Engineer: The target is hydrogenase maturation factor HypC from Azotobacter chroococcum mcd 1: MCLAIPVRIEELLDEQSAVACIGGLRKTINVALLDDLKVGDYVILHVGFALQKLDEAEARRTLALLAELGQLAEAEQAAQGDAS

The starting minibinder is: HNPYEEIRRRRVKKLFADLLLNTQYYLQTGDEDVKKAIDKHLKELKEYGFGDIADKIRENVEILKKDEDKEEATREALEKFEELVKVLKKRLAQ

This is the structural model for those sequences.
Amino acid sequence: MCLAIPVRIEELLDEQSAVACIGGLRKTINVALLDDLKVGDYVILHVGFALQKLDEAEARRTLALLAELGQLAEAEQAAQGDAS
Amino acid sequence: HNPYEEIRRRRVKKLFADLLLNTQYYLQTGDEDVKKAIDKHLKELKEYGFGDIADKIRENVEILKKDEDKEEATREALEKFEELVKVLKKRLAQ
Repeated sequence: MCLAIPVRIEELLDEQSAVACIGGLRKTINVALLDDLKVGDYVILHVGFALQKLDEAEARRTLALLAELGQLAEAEQAAQGDAS
Repeated sequence: HNPYEEIRRRRVKKLFADLLLNTQYYLQTGDEDVKKAIDKHLKELKEYGFGDIADKIRENVEILKKDEDKEEATREALEKFEELVKVLKKRLAQ
């Protein structure tokens, strides 16, 4: 079962692709399912696909909870998907 | 300390984190496979002795799934998870 993690959009490449920073690494992700995406937006990332925009405050709170539970690194790895 | 208690604590924390993320995703998308995963995680959490927390999460998800404002529903779910993390950590520390 794959985890979904909030990530911040760093760069818009085209209608289908954006760059996000996940665990300190820049990764190209699929954003084709979203409209009106902007640099700095947070999105829920699942196996390389951005599925939903998320409020910045909610994204930061979710990430803080994952860190508090000791689960942030695992969630970041799962959000990058199988593309290794 | 009891090494089996440490393993249990890690499993409970992982179940809670999975529920946190999957609930947000389910409320936004309605994905029924994710709902099945939530139900499985709640059952497992109950088996570890946290049925009260599991029941609160289940009730919250059921109420919020009916909310037409998906962004507000997600915000309210996150607030509930923040409340429940405090309870969880206190009980795991005992």

Analyst: All structures and outcomes here are computed predictions, not experimental measurements.

Engineer: What happens with tryptophan in place of Glu82, on the binder's fourth helix?

Analyst: It is predicted to be strongly deleterious. Glu82 forms a salt bridge with the target's Arg61 and rests against its Leu65. Tryptophan removes the charge and adds a bulky ring, and either could be responsible, since the variant has no reliable modelled arrangement on the target. The starting design stays.

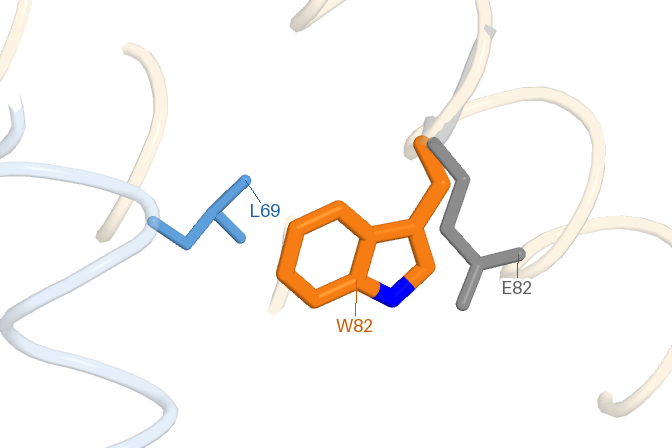
Tryptophan (orange) in place of binder Glu82 (gray), with target Leu69 (blue) and the old binder overlaid on the new pose. These views use one predicted model apiece and draw its polar contacts as dashes; only those that persist from model to model count as bonds in the text.

Engineer: What about histidine in place of the binder's Tyr25 and lysine in place of Val85?

Analyst: The pair is predicted to be deleterious, with some doubt, and is dropped. Tyr25, on the first helix, touches target Leu51, while Val85, on the fourth, touches target Leu65. A charged lysine beside leucine may be unfavorable, but the new contacts are uncertain and neither replacement is tested alone.

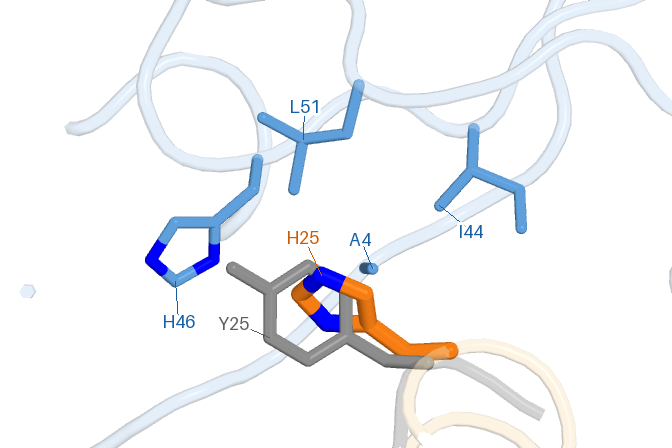
Histidine in place of binder Tyr25, with target Ala4, Ile44, His46 and Leu51.

Engineer: Suppose the binder takes phenylalanine in place of Asp18, threonine in place of Gln24, lysine in place of Arg75 and arginine in place of Lys89?

Analyst: That set is predicted to be deleterious and is not kept. Originally, Gln24 hydrogen-bonds to target Thr62 and Lys89 pairs with target Glu68, while Asp18 and Arg75 only graze the target. Threonine may be too short to preserve the hydrogen bond, though there is no dependable structure to check.

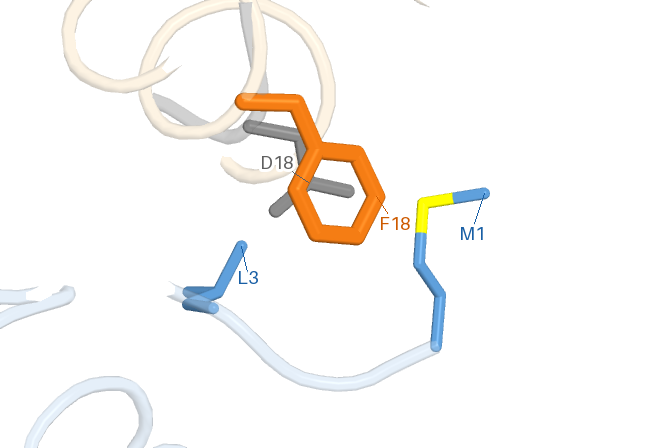
Phenylalanine in place of binder Asp18, with target Met1 and Leu3.

Engineer: And glutamine in place of Tyr25, lysine in place of Arg75, tryptophan in place of Glu79 and arginine in place of Lys89?

Analyst: Together they are predicted to be deleterious, so the starting design remains. The binder gives up the ring that meets target Leu51 and gains bulk where Glu79 skims target Arg61. The other two replacements preserve positive charge but alter its geometry. With the complex unresolved, the cause stays open.

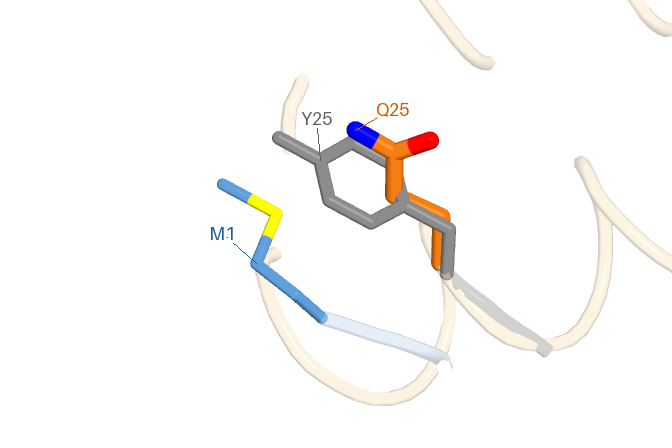
Glutamine in place of binder Tyr25, with target Met1 and the old binder overlaid on the new pose.

Engineer: How does the binder fare with leucine in place of Lys14 and threonine in place of Gln24?

Analyst: This round is predicted to be deleterious, and neither is kept. Leucine cannot reproduce the salt bridge from Lys14 to target Glu74, and threonine may not reach target Thr62. Losing both polar links is a plausible explanation, although the variant cannot be placed reliably.

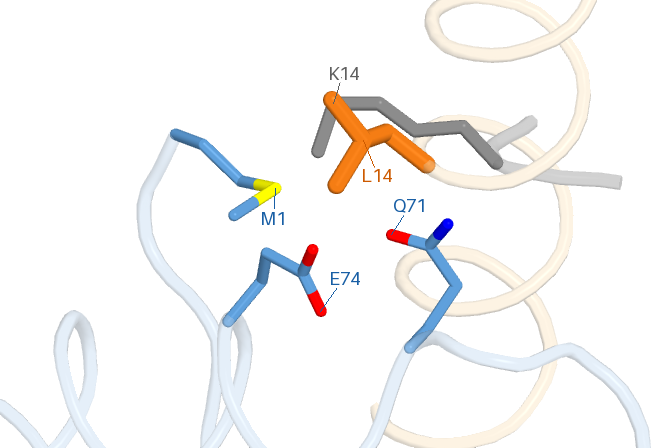
Leucine in place of binder Lys14, with target Met1, Gln71 and Glu74.

Engineer: What of valine in place of Tyr25, glutamate in place of Asp55, tyrosine in place of Arg75 and phenylalanine in place of Val85?

Analyst: The combination is predicted to be deleterious and is set aside. Asp55, on the binder's third helix, has no lasting target contact. The side chain facing target Leu51 shrinks and the one facing target Leu65 grows, which might spoil the fit, but no trustworthy arrangement emerges.

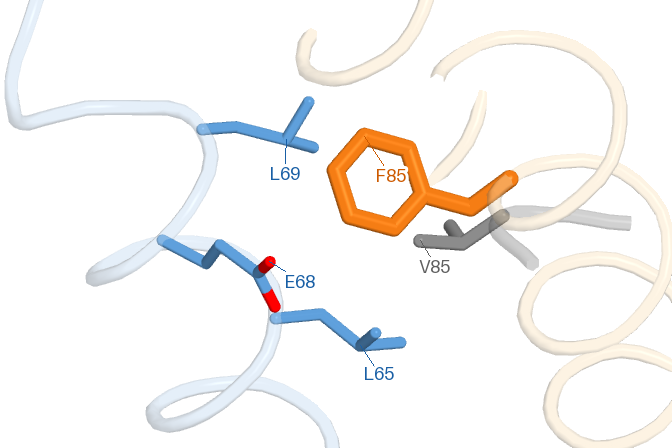
Phenylalanine in place of binder Val85, with target Leu65, Glu68 and Leu69.

Engineer: On the binder's first helix, what about leucine in place of Lys13 and glutamate in place of Lys14?

Analyst: These are predicted to be deleterious and are discarded. Lys13 only brushes the target's Leu69 and Gln71, whereas Lys14 pairs with its Glu74. Reversing that charge could turn attraction into repulsion, an inference from the old contacts alone.

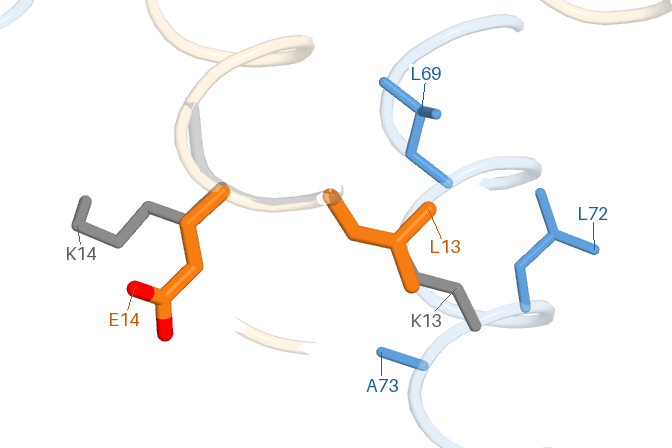
Leucine and glutamate in place of binder Lys13 and Lys14, with target Leu69, Leu72 and Ala73 and the old binder overlaid on the new pose.

Engineer: Take isoleucine in place of Leu21, serine in place of Tyr25, histidine in place of Gln28 and glutamine in place of Glu82. What follows?

Analyst: The effect is predicted to be deleterious, leaving the starting design in place. Binder Leu21 nestles against the target's Leu3, Ala4 and Leu66, and binder Gln28 hydrogen-bonds to target Gln52. Those contacts are put at risk, while the ring beside target Leu51 and the charge facing target Arg61 disappear. Any of these could matter, and the new geometry is unclear.

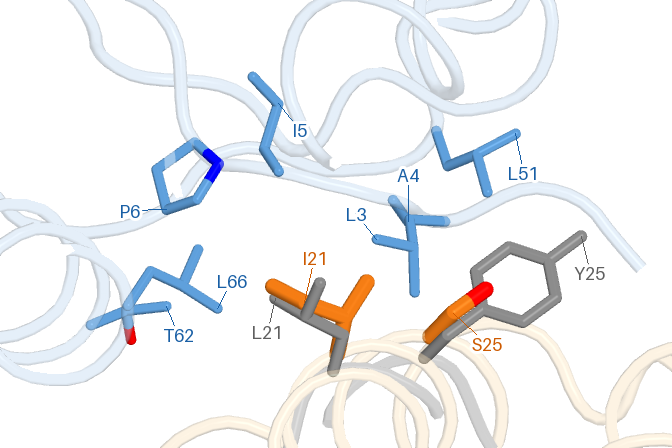
Isoleucine and serine in place of binder Leu21 and Tyr25, with target residues including Leu3, Ala4, Leu51 and Leu66.

Engineer: What does glutamate in place of the binder's Gln24 do alone?

Analyst: It is predicted to be neutral and is not adopted. Similar in shape to glutamine, glutamate keeps the hydrogen bond to target Thr62 and also presses against it. Elsewhere, the binder gains contacts with target Cys2 but loses packing against target Leu3, Ala4 and Gln52, perhaps an even trade.

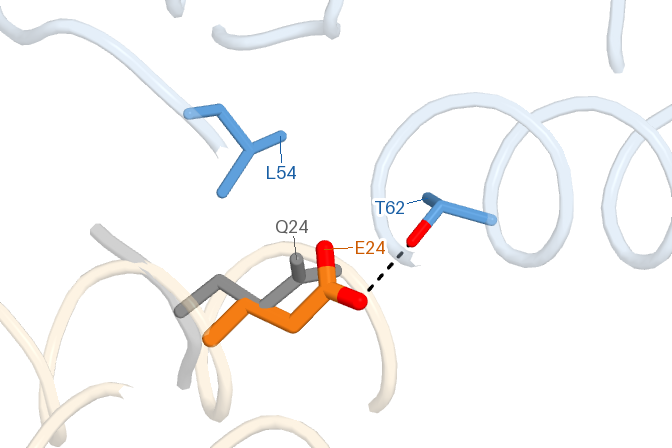
Glutamate in place of binder Gln24, with target Leu54 and Thr62.

Engineer: And tyrosine in place of Asp18, on the binder's first helix?

Analyst: That replacement is predicted to be beneficial. Aspartate hardly reaches target Leu3, whereas tyrosine lies against it, and binder Lys14 gains contact with target Gln71. An aromatic ring probably suits the nonpolar leucine better than a short, charged side chain does. This becomes the best design so far.

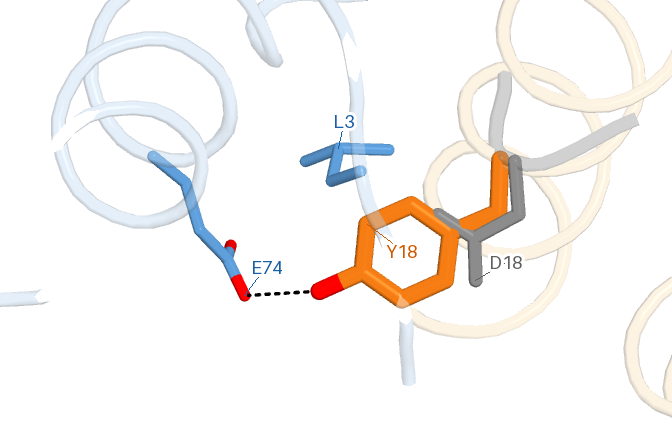
Tyrosine in place of binder Asp18, with target Leu3 and Glu74.

Engineer: Building on that binder, what about leucine in place of Gln24?

Analyst: It is predicted to be slightly deleterious, so glutamine stays. Leucine touches target Thr62 but cannot hydrogen-bond to it. Among other shifts, binder Tyr18 gains contact with target Met1 and binder Leu21 loses target Leu3. The new packing may not quite repay what is lost.

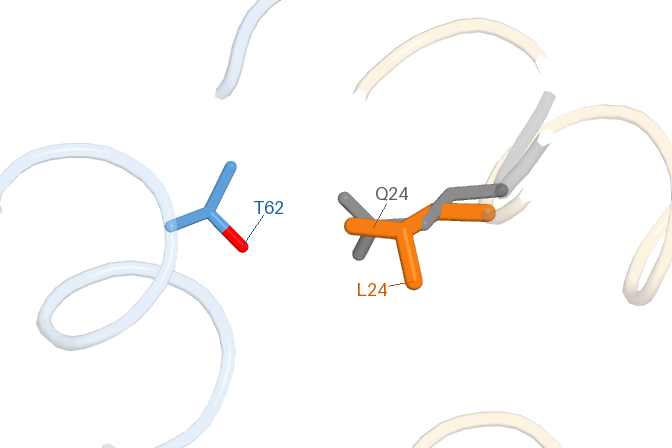
Leucine in place of binder Gln24, with target Thr62.

Engineer: How about methionine in place of both Leu21 and Asn22, lysine in place of Arg75 and serine in place of Leu78?

Analyst: This set is predicted to be strongly deleterious and is dropped. In the best design so far, binder Leu21 meets target Leu3, Ile5 and Leu66, while binder Asn22 is peripheral. On the fourth helix, Arg75 forms a salt bridge with target Glu58, and Leu78 lies along target Glu58 and Arg61. Changing both leucines may undermine packing on both helices, though the resulting complex is uncertain.

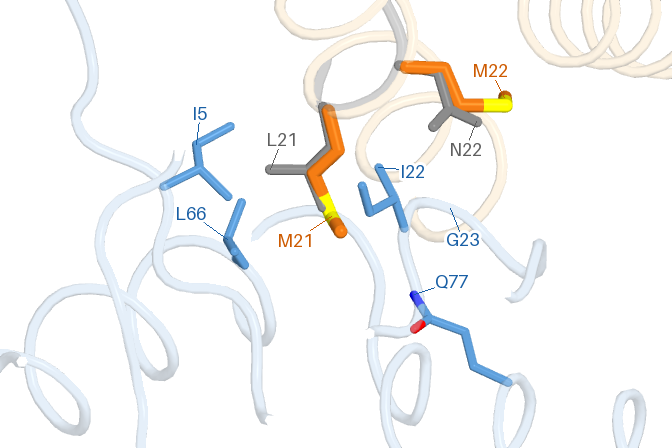
Methionine in place of binder Leu21 and Asn22, with target residues including Ile5, Ile22 and Leu66 and the old binder overlaid on the new pose.

Engineer: What if the binder has histidine in place of Lys14 and glutamine in place of Leu78?

Analyst: The two are predicted to be deleterious and are not retained. Mostly uncharged, histidine is unlikely to keep the salt bridge to target Glu74. Glutamine may cover the carbon-rich stems of target Glu58 and Arg61 less well than leucine. No reliable structure supports either explanation over the other.

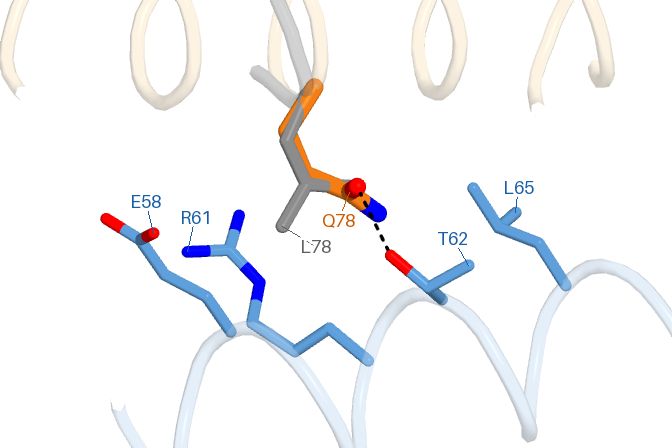
Glutamine in place of binder Leu78, with target Glu58, Arg61, Thr62 and Leu65.

Engineer: What comes of tryptophan in place of Leu20, on the binder's first helix?

Analyst: It is predicted to be strongly deleterious, and leucine stays. Leu20 sits against Thr62, Leu65 and Leu66 on a target helix. The much larger tryptophan may not fit among them, though its own contacts cannot be modelled with confidence.

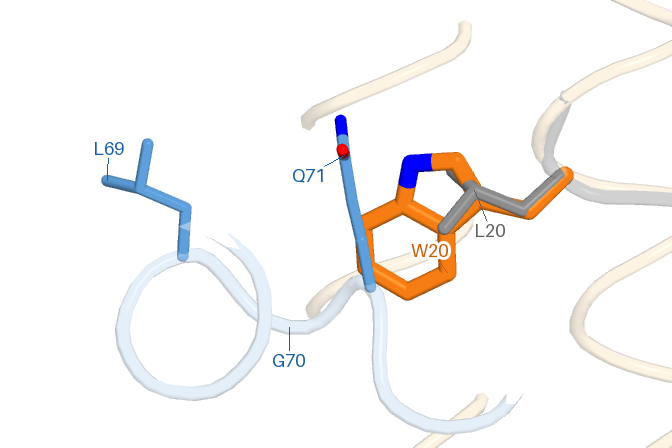
Tryptophan in place of binder Leu20, with target Leu69, Gly70 and Gln71 and the old binder overlaid on the new pose.

Engineer: And glutamine in place of Lys14 with histidine in place of Tyr25?

Analyst: This pairing is predicted to be beneficial, and both join Tyr18 in the best design so far. Binder Gln14 still touches target Gln71 and Glu74, trading the salt bridge for a hydrogen bond to Glu74. Binder His25 keeps tyrosine's contacts with target Ala4 and Leu51 and adds target His46, while binder Val85 gains target Leu69. The smaller ring may fit this patch better, but the credit cannot be divided. His25 also appears in the second round, so the probable setback there may reflect Lys85 or the different background.

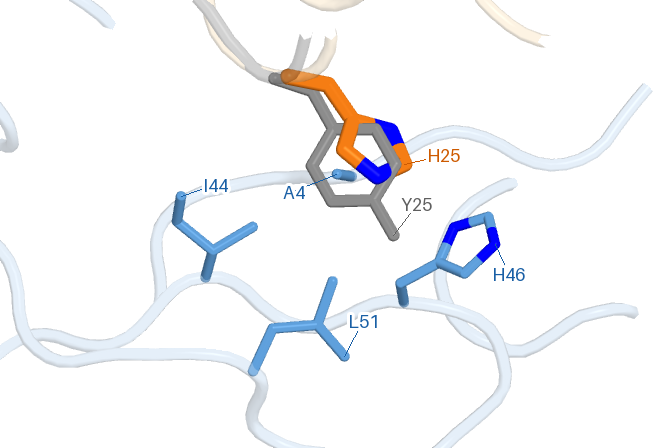
Histidine in place of binder Tyr25, with target Ala4, Ile44, His46 and Leu51.

Engineer: How does threonine in place of Ala17, on the binder's first helix, fare?

Analyst: It is predicted to be deleterious, though not with certainty, and is not kept. Alanine touches target Gln71, and threonine adds target Leu66. However, binder Tyr18 loses a hydrogen bond to target Glu74, and binder Gln14 and Leu20 lose contact with target Gln71 and Thr62, respectively. The branched side chain may nudge its neighbors out of position.

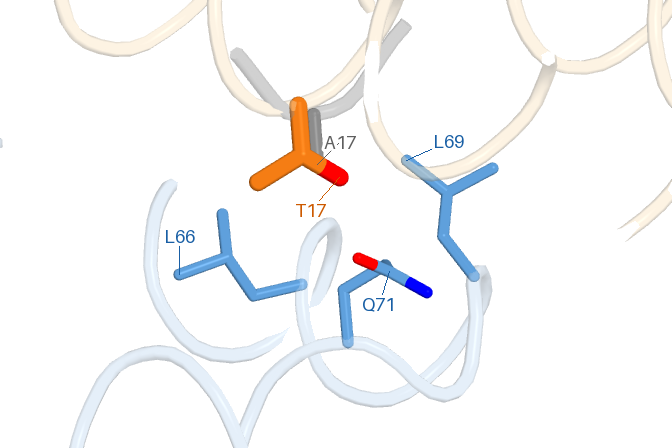
Threonine in place of binder Ala17, with target Leu66, Leu69 and Gln71.

Engineer: Suppose the binder takes leucine in place of both Lys13 and Gln24, aspartate in place of Ala37 and arginine in place of Glu59?

Analyst: The set is predicted to be slightly beneficial, and all four enter the best design so far. Lys13 rests against target Leu69, whereas Leu13 only skims it and target Gln71. Leu24 again exchanges the hydrogen bond to target Thr62 for packing. Positions 37 and 59, on the second and third helices, have no lasting target contact before or after. The contacts do not readily explain the gain, particularly as Leu24 alone is slightly deleterious in an earlier round.

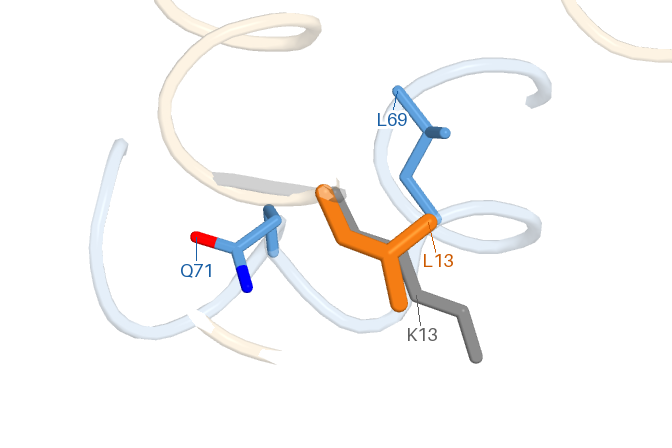
Leucine in place of binder Lys13, with target Leu69 and Gln71.

Engineer: What about phenylalanine in place of the binder's Val85 on its own?

Analyst: That replacement is predicted to be deleterious, so valine remains. Both side chains meet target Leu65, Glu68 and Leu69. Although some contacts appear elsewhere, binder His25, Leu78 and Glu82 lose their packing against target Leu51, Thr62 and Leu65, respectively. The larger ring reaches no new partner and may shift the binder on the target.

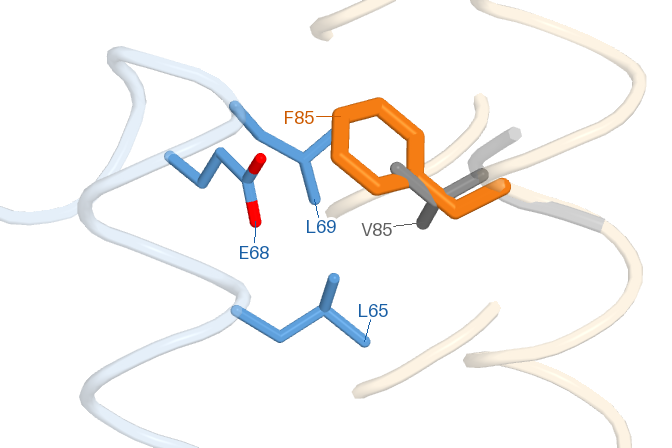
Phenylalanine in place of binder Val85, with target Leu65, Glu68 and Leu69.

Engineer: Which design is best overall?

Analyst: It is the binder carrying Leu13, Gln14, Tyr18, Leu24, His25, Asp37 and Arg59. Relative to the start, these replacements together are predicted to be strongly beneficial, with moderate confidence in the modelled interface. Its sequence is: HNPYEEIRRRRVLQLFAYLLLNTLHYLQTGDEDVKKDIDKHLKELKEYGFGDIADKIRRNVEILKKDEDKEEATREALEKFEELVKVLKKRLAQ

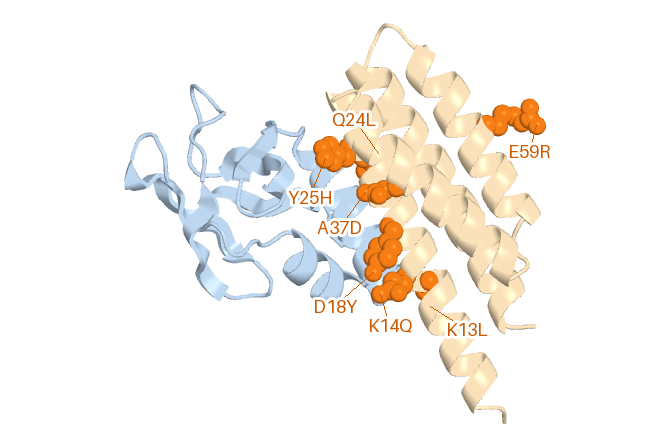
The whole final complex, with the target in pale blue, the binder in pale orange and the side chains that differ from the start as orange spheres.

Engineer: What does this target want from a binder?

Analyst: The predictions favor a closely fitted nonpolar center with polar partners around it, carried by the binder's first and fourth helices. Binder Phe16, Leu20, Leu21 and Val85 cover target Leu65, Leu66 and Leu69, while binder Leu78 lies along target Glu58, Arg61 and Thr62. At the edge, binder Arg75, Glu82 and Lys89 supply opposite charges for target Glu58, Arg61 and Glu68.

The clearest single gain is tyrosine at binder position 18, against target Leu3. Glutamine at 14, hydrogen-bonding to target Glu74, and histidine at 25, beside target His46 and Leu51, are favored as a pair. Position 24 is more tolerant, with little separating glutamine, glutamate and leucine.

The main thing to avoid is extra bulk where the binder already meets the target's helices. The predictions disfavor tryptophan at 20 or 82, phenylalanine at 85 and probably even threonine at 17. Polar side chains at 78 and a negative charge at 14 also look unfavorable, though that evidence comes only from combined replacements.